Nanobody variants against Regulator of RpoS

The target is Regulator of RpoS from Flavobacterium: MKFNNVFVVDDDKIHHFIIRKLLESNDIAIEPVFFENGLDAINDLKEKINNGDILPDLILLDINMPVLDGWQFLEEYIGLRIKTTQQIVIHIISSSDSRIDIERAESYKDIVGNYFVKPMTSDAIKSIFLS

Starting nanobody, numbered sequentially along the chain: EVQLLESGGGEVQPGGSLRLSCAASGFTFSSNEMYWYRQAPGKQREWVSTIDTGGDTDYASSVKGRFTISRDNAKNTLYLQMSSLRAEDTAVYYCAKYDIDRPFGLVIWYWGQGTLVTVKP

Folding the sequences together gives this model.
């Protein structure tokens, strides 16, 4: 199995449901941890690092979220990654196909893998989890 | 297949000028926004300049007023005119574009091989 511990960080509960359904329909036996904002997700990572708990190996990250958005999440994560040796793959999953957002995501290429434009598809899920 | 080939790099004294070119093929050049990026030794690749399909331009603050991006759609060529060069401009310069693979929603970046610009102390 390519990934064992997955975070989905997205304020859209419909997207949470879509991801769960896509995983089930593609026979991917993973139960992601879903967060509705970047702050809850980043605080969970901080606590896991403090406790020596196992971190996620994949984060699917939305940009536009309340409280702490995806860009702010990435800035917080840069400060955290020096405190752990575990590698986390981060993909951006966003409804935005704007030039500005795509350019900005490229500036994070050391920590962000791919940028996927919503809607998430079965082919995209297979690309992430099975390839 | 998308191909991007940069040229025009070299060694230059501080305050000097260079003109970079990027020969593009394998896509409809005039329908694509085009980019210059650069990567200094030991640093992340950084955005330098963008030119859109209508010819509108944008620049990183570190190069604004010194660099000029342009395009020749008849020749499928992207240019970067660099002037008032400084030591911190030393980098490999890349021509780039992205596509969105709509069936997957995947953003795919295409990069040239790069051309080295060295500003001597």
């Amino acid at each position: 199995m390519k990934f064992n511990n997955v975070f989905v960080v997205d304020d859209d509960k419909i997207h949470h449901f879509i991801i769960r359904k896509l995983l089930e329909s593609n026979d991917i036996a993973i139960e992601p941890v879903f967060f509705e904002n970047g702050l809850d997700a980043i605080n969970d990572l901080k606590e896991k690092i403090n406790n020596g708990d196992i971190l996620p190996d994949l984060i699917l990250l939305d940009i536009n979220m309340p409280v702490l958005d995806g860009w702010q999440f990435l800035e917080e994560y840069i400060g955290l990654r020096i405190k752990t040796t575990q590698q986390i793959v981060i993909h951006i999953i966003s409804s935005s196909d704007s030039r500005i957002d795509i350019e900005r995501a490229e500036s994070y290429k050391d920590i962000v893998g791919n940028y996927f434009v919503k809607p998430m598809t079965s082919d995209a899920i297979k690309s992430i989890f099975l390839s | 297949e998308v191909q991007l080939l940069e040229s025009g790099g070299g060694e230059v004294q501080p305050g000097g000028s260079l003109r970079l070119s990027c020969a593009a093929s394998g896509f409809t050049f005039s329908s694509n926004e085009m980019y210059w990026y650069r990567q200094a030794p030991g640093k992340q690749r950084e955005w330098v300049s963008t030119i859109d399909t209508g010819g509108d331009t944008d620049y990183a603050s570190s190069v604004k007023g010194r660099f000029t991006i342009s395009r020749d759609n008849a020749k499928n060529t992207l240019y970067l005119q660099m002037s008032s060069l400084r030591a911190e401009d030393t980098a490999v310069y890349y021509c780039a574009k992205y596509d969105i693979d709509r069936p997957f929603g995947l953003v795919i970046w295409y990069w040239g091989q790069g051309t080295l610009v060295t500003v001597k102390p």

Every structure and effect here comes from comparing computed predictions of the complex, and none is measured.

1. Is the variant with Tyr98→Phe and Ile100→Leu predicted to bind worse than the running best, the starting nanobody? Yes, worse. In the binder's CDR3, Tyr98 rests against target Ile102 and Ile100 against target Val117. Both replacements are hydrophobic, yet the variant cannot be placed reliably on the target. Either the missing hydroxyl or the shifted branching could be responsible.

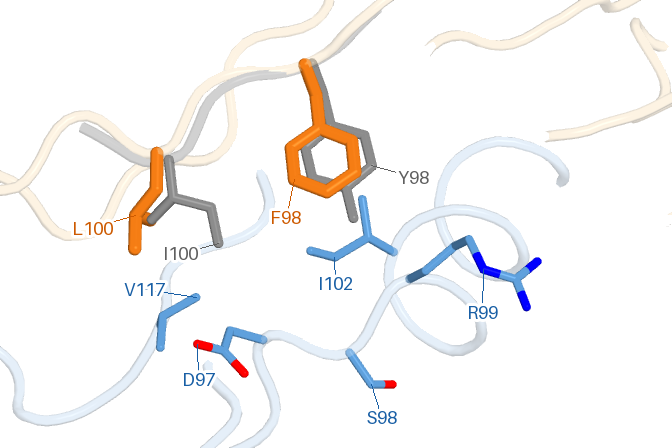
Tyr98→Phe and Ile100→Leu near target Arg99, Ile102 and Val117, with old side chains gray, new ones orange and target residues blue. Each close-up shows one of several predicted models, with close polar atoms joined by dashes; the text counts only contacts that most of the models share.

2. Could Tyr98→Lys give the binder a tighter hold on the target? No, the predicted hold is looser. A flexible, charged chain replaces the ring lying against target Ile102, and no dependable binding geometry emerges. Lysine probably covers that nonpolar side chain poorly.

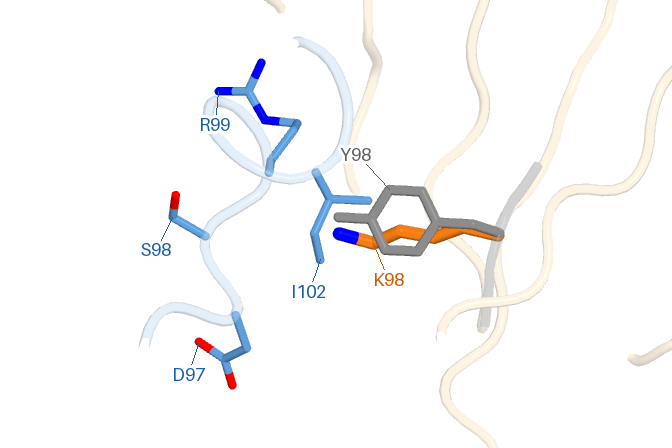
Tyr98→Lys with target Asp97, Ser98, Arg99 and Ile102.

3. Is the variant with Tyr98→Phe and Val107→Ile a poorer binder than the running best? Yes, it is modelled as poorer. Binder Val107, in CDR3, touches target Ile102 and Tyr115 and pairs with the Tyr115 backbone through a hydrogen bond. Isoleucine's extra carbon might crowd this pairing, but the new contacts are uncertain, and the effect cannot be separated from that of Phe98.

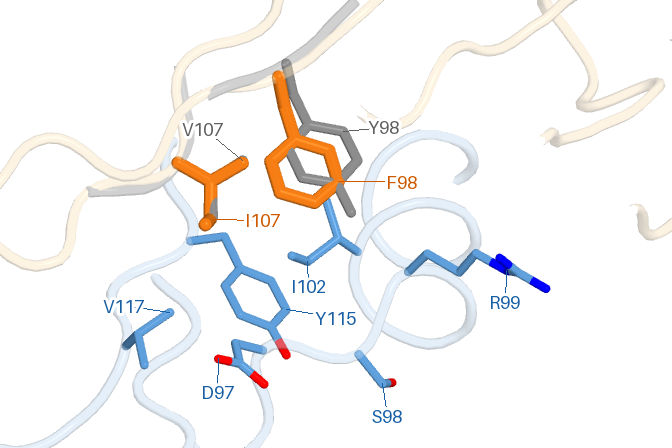
Val107→Ile and Tyr98→Phe with target Arg99, Ile102, Tyr115 and Val117.

4. Do Glu33→Gln and Tyr35→His give the target a stronger partner than the running best? No, the prediction is an equivalent one. In CDR1, Glu33 only grazes target Arg99, whereas Gln33 lies against it and forms a hydrogen bond. His35 keeps the tyrosine's contacts with target Arg99 and Glu103 and adds a hydrogen bond to Glu103. The new bonds may merely repay the cost of displacing water, and neither mutation is kept.

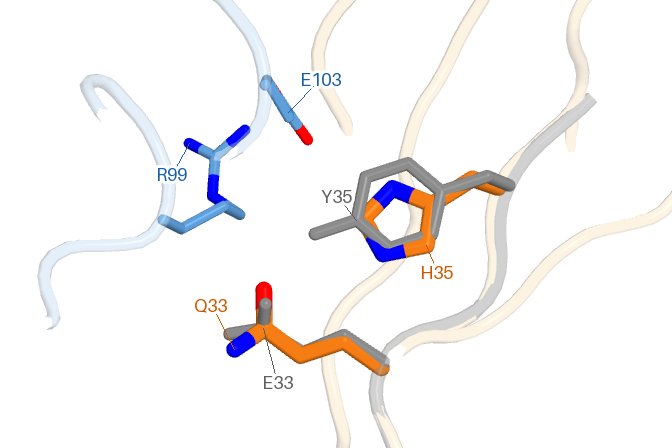
Tyr35→His and Glu33→Gln with target Arg99 and Glu103.

5. True or false: with Tyr98→Phe alone, the binder is expected to hold the target less tightly than the running best does. True. The ring that met target Ile102 remains, but the complex loses its well-defined arrangement. This isolates the hydroxyl as important, although the packing contact does not explain why. Its loss could also account for variants 1 and 3.

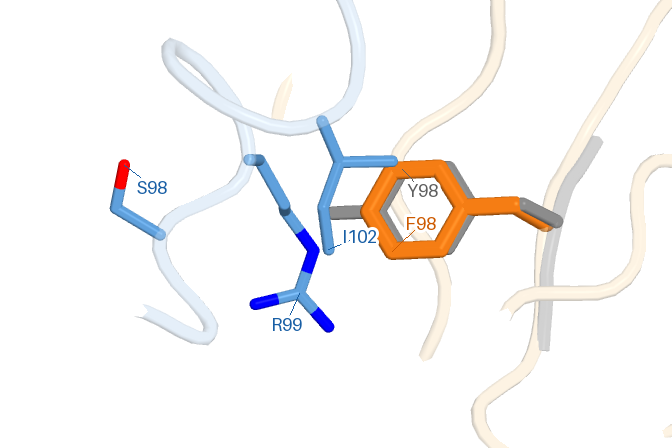
Tyr98→Phe with target Ser98, Arg99 and Ile102.

6. What is the predicted binding consequence of Asp52→Pro? None. Asp52, in CDR2, just brushes target Arg99, and proline makes no lasting contact. So marginal a position apparently has little to lose, and the running best stands.

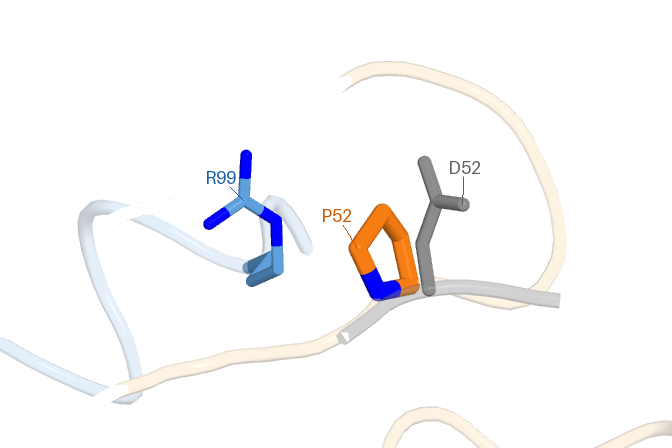
Asp52→Pro with target Arg99.

7. Is the variant with Tyr98→Phe and Leu106→Pro worse at binding than the running best? Yes, it is predicted to be worse. Binder Leu106 lies against target Asn114 and Phe116, between two CDR3 residues that bond to the target's backbone. Proline could distort that stretch, but there is no trustworthy pose to show it, and Phe98 is already harmful alone.

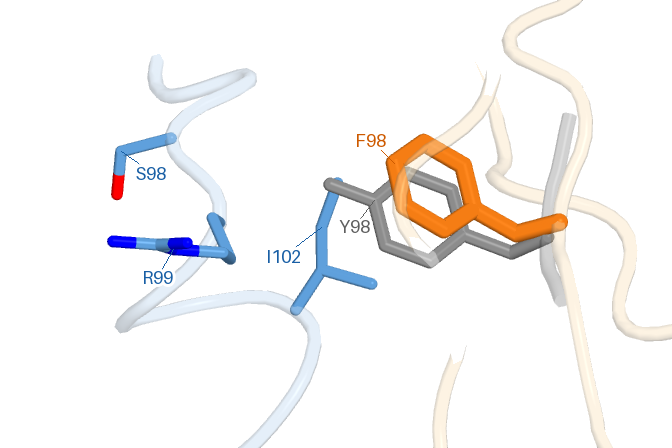
Tyr98→Phe with target Ser98, Arg99 and Ile102, the variant overlaid on the earlier design's pose.

8. Could Thr50→Asp and Gly105→Leu tighten the binder's hold? No, the computed hold is looser, and the binder's placement becomes uncertain. Thr50, in CDR2, touches target Arg99 and hydrogen-bonds to target Glu103, which aspartate might repel. Gly105, in CDR3, bonds backbone to backbone with target Val117, where leucine may not fit. Either could explain the loss.

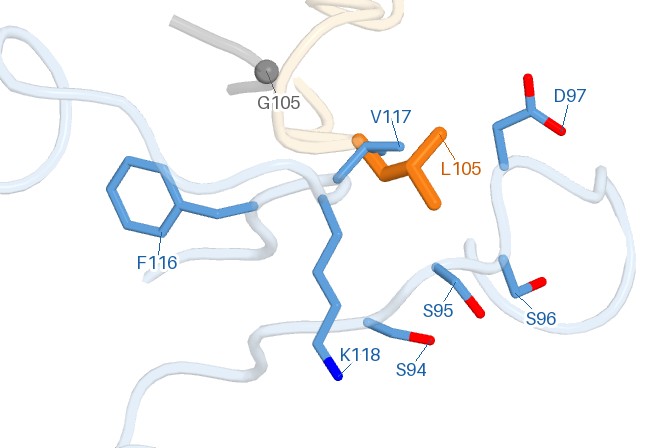
Gly105→Leu with target Asp97, Phe116, Val117 and Lys118, the variant overlaid on the earlier design's pose.

9. Is the variant with Tyr98→Ala and Leu106→Ile a poorer binder than the running best? Yes, poorer in the prediction. Alanine removes the ring that covered target Ile102, while isoleucine reshapes the side chain facing target Asn114 and Phe116. No convincing complex results. Losing the tyrosine is probably enough, so the effect of Ile106 remains unknown.

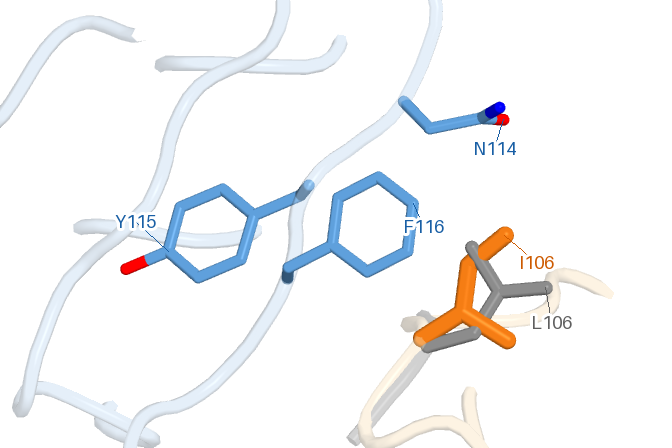
Leu106→Ile with target Asn114, Tyr115 and Phe116.

10. Would Thr50→Lys and Trp109→Tyr give the target a stronger partner? No, a weaker one is predicted, with no settled orientation. Binder Trp109, in CDR3, spans target Ile102 and Glu106 and hydrogen-bonds to the latter, and the smaller tyrosine may not do both jobs. Lysine complements the charge of target Glu103 but may be too long for the threonine's place. Neither mutation is tested alone.

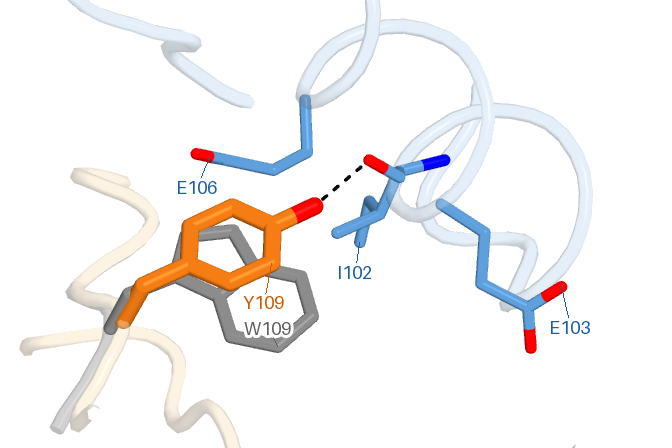
Trp109→Tyr with target Ile102, Glu103 and Glu106.

11. True or false: the Phe104→Thr variant binds less tightly than the running best. False; it is predicted to bind far more tightly. In CDR3, Phe104 leans on Asp123 and Ser127 of a target helix, whereas Thr104 meets Asp123 and Ala124. Binder Pro103 also comes against target Asp123, although binder Arg102 loses its salt bridge to target Asp97. A smaller side chain plausibly lets the loop settle against the helix. This variant becomes the running best.

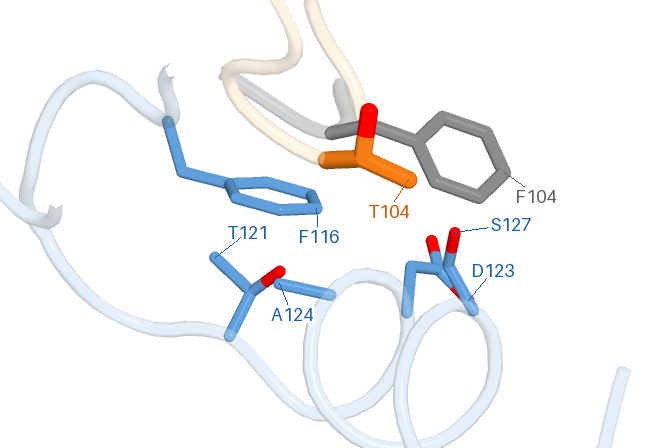
Phe104→Thr with target Phe116, Thr121, Asp123, Ala124 and Ser127.

12. What verdict describes the predicted effect on binding of Tyr35→Phe with Pro103→Arg? Improvement. In the running best, Tyr35 contacts only target Glu103, while Phe35 reaches target Arg99 too. Arg103 retains the proline's backbone hydrogen bond to target Thr121 and its contact with target Asp123, and brings a positive charge near that acid. Either mutation may supply the gain, and both are carried forward.

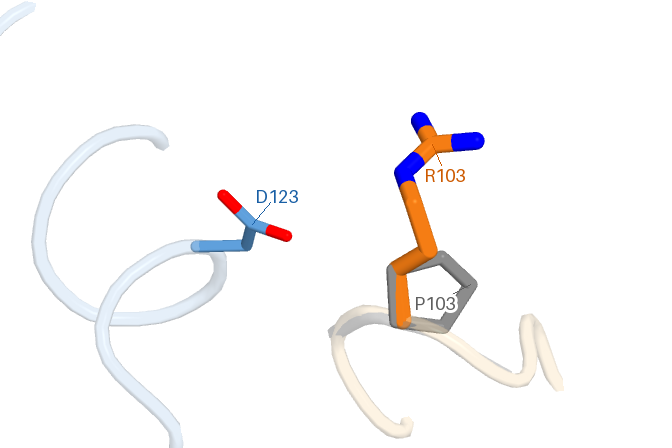
Pro103→Arg with target Asp123.

13. Is the variant with Glu33→Ala and Thr104→Ile worse at binding than the running best? No, it is predicted to be better. Glu33 by now forms a salt bridge with target Arg99, which alanine hardly reaches. Binder Asp58, in CDR2, pairs with that arginine instead, and binder Tyr98 also moves against it. Ile104 keeps the contacts with target Asp123 and Ala124, offering more nonpolar surface. Elsewhere, binder Gln44 gains packing against target Asp110, while binder Arg103 loses its bond to target Thr121 and its packing against Asp123. The gain cannot be assigned to one mutation, and both join the running best.

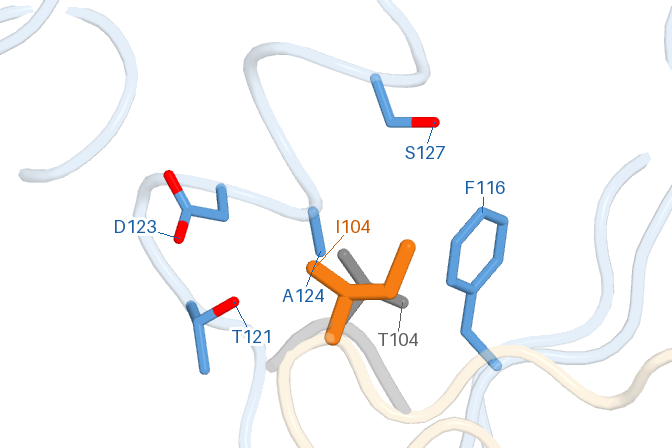
Thr104→Ile with target Phe116, Thr121, Asp123, Ala124 and Ser127.

14. Could Tyr98→Phe and Val107→Tyr give the binder a tighter hold? No, the modelled hold is far looser, with no reliable pose. Tyr98, now against target Arg99 and Ile102, again loses its hydroxyl. A bulky ring at binder position 107 may also disrupt the backbone pairing with target Tyr115, though its share of the loss is unknown.

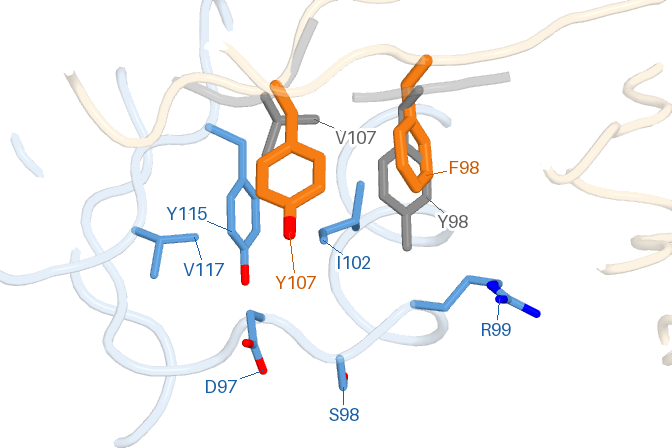
Val107→Tyr and Tyr98→Phe with target Arg99, Ile102, Tyr115 and Val117.

15. Is the variant with Tyr98→Glu and Arg102→His a poorer binder than the running best? Yes, it is predicted to be far poorer. Glutamate puts a charge where the ring met target Arg99 and Ile102. Histidine, shorter and mostly neutral, is unlikely to maintain the salt bridge that CDR3's Arg102 has regained with target Asp97. Both explanations are inferences, since the variant's placement is unresolved.

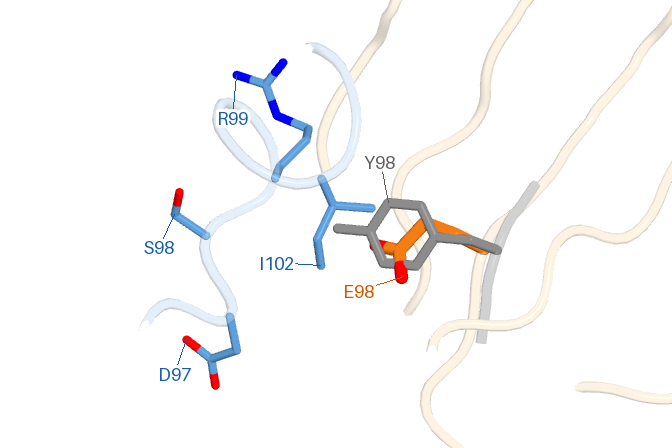
Tyr98→Glu with target Asp97, Ser98, Arg99 and Ile102.

The best design overall is variant 13, predicted to bind far better than the start, with a confidently modelled interface. It carries Glu33→Ala, Tyr35→Phe, Pro103→Arg and Phe104→Ile.

Its sequence is: EVQLLESGGGEVQPGGSLRLSCAASGFTFSSNAMFWYRQAPGKQREWVSTIDTGGDTDYASSVKGRFTISRDNAKNTLYLQMSSLRAEDTAVYYCAKYDIDRRIGLVIWYWGQGTLVTVKP

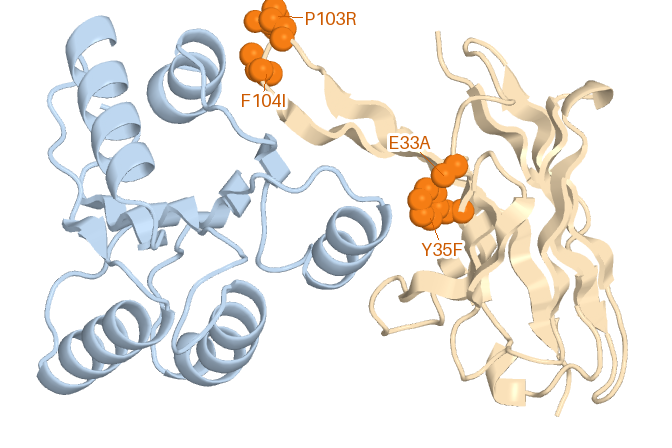
The final complex, with the target pale blue, the binder pale orange and the side chains that differ from the start as orange spheres.

The predictions favor a binder whose CDR3 pairs with a target strand, Gly105 bonding to target Val117 and Val107 to target Tyr115. Around this pairing they favor hydrophobic cover: binder Tyr98, Ile100, Val107 and Trp109 surround target Ile102, and binder Leu106 lies on target Phe116. At binder position 104, a compact, branched threonine or isoleucine suits the target helix better than phenylalanine.

Complementary charges border this core, with binder Asp58, Arg102 and Arg103 meeting target Arg99, Asp97 and Asp123, respectively, in the final model. Binder Phe35 and Thr50 engage target Arg99 and Glu103, while the binder's aromatic Tyr37, Trp109 and Trp111 cover target Glu106. Binder positions 33 and 52 tolerate the replacements tried.

Above all, the predictions disfavor replacing binder Tyr98, even with phenylalanine. More tentatively, because these mutations come only in pairs, they disfavor charge at binder position 50, bulk at 105 or 107, proline at 106, histidine at 102 and a smaller ring at 109.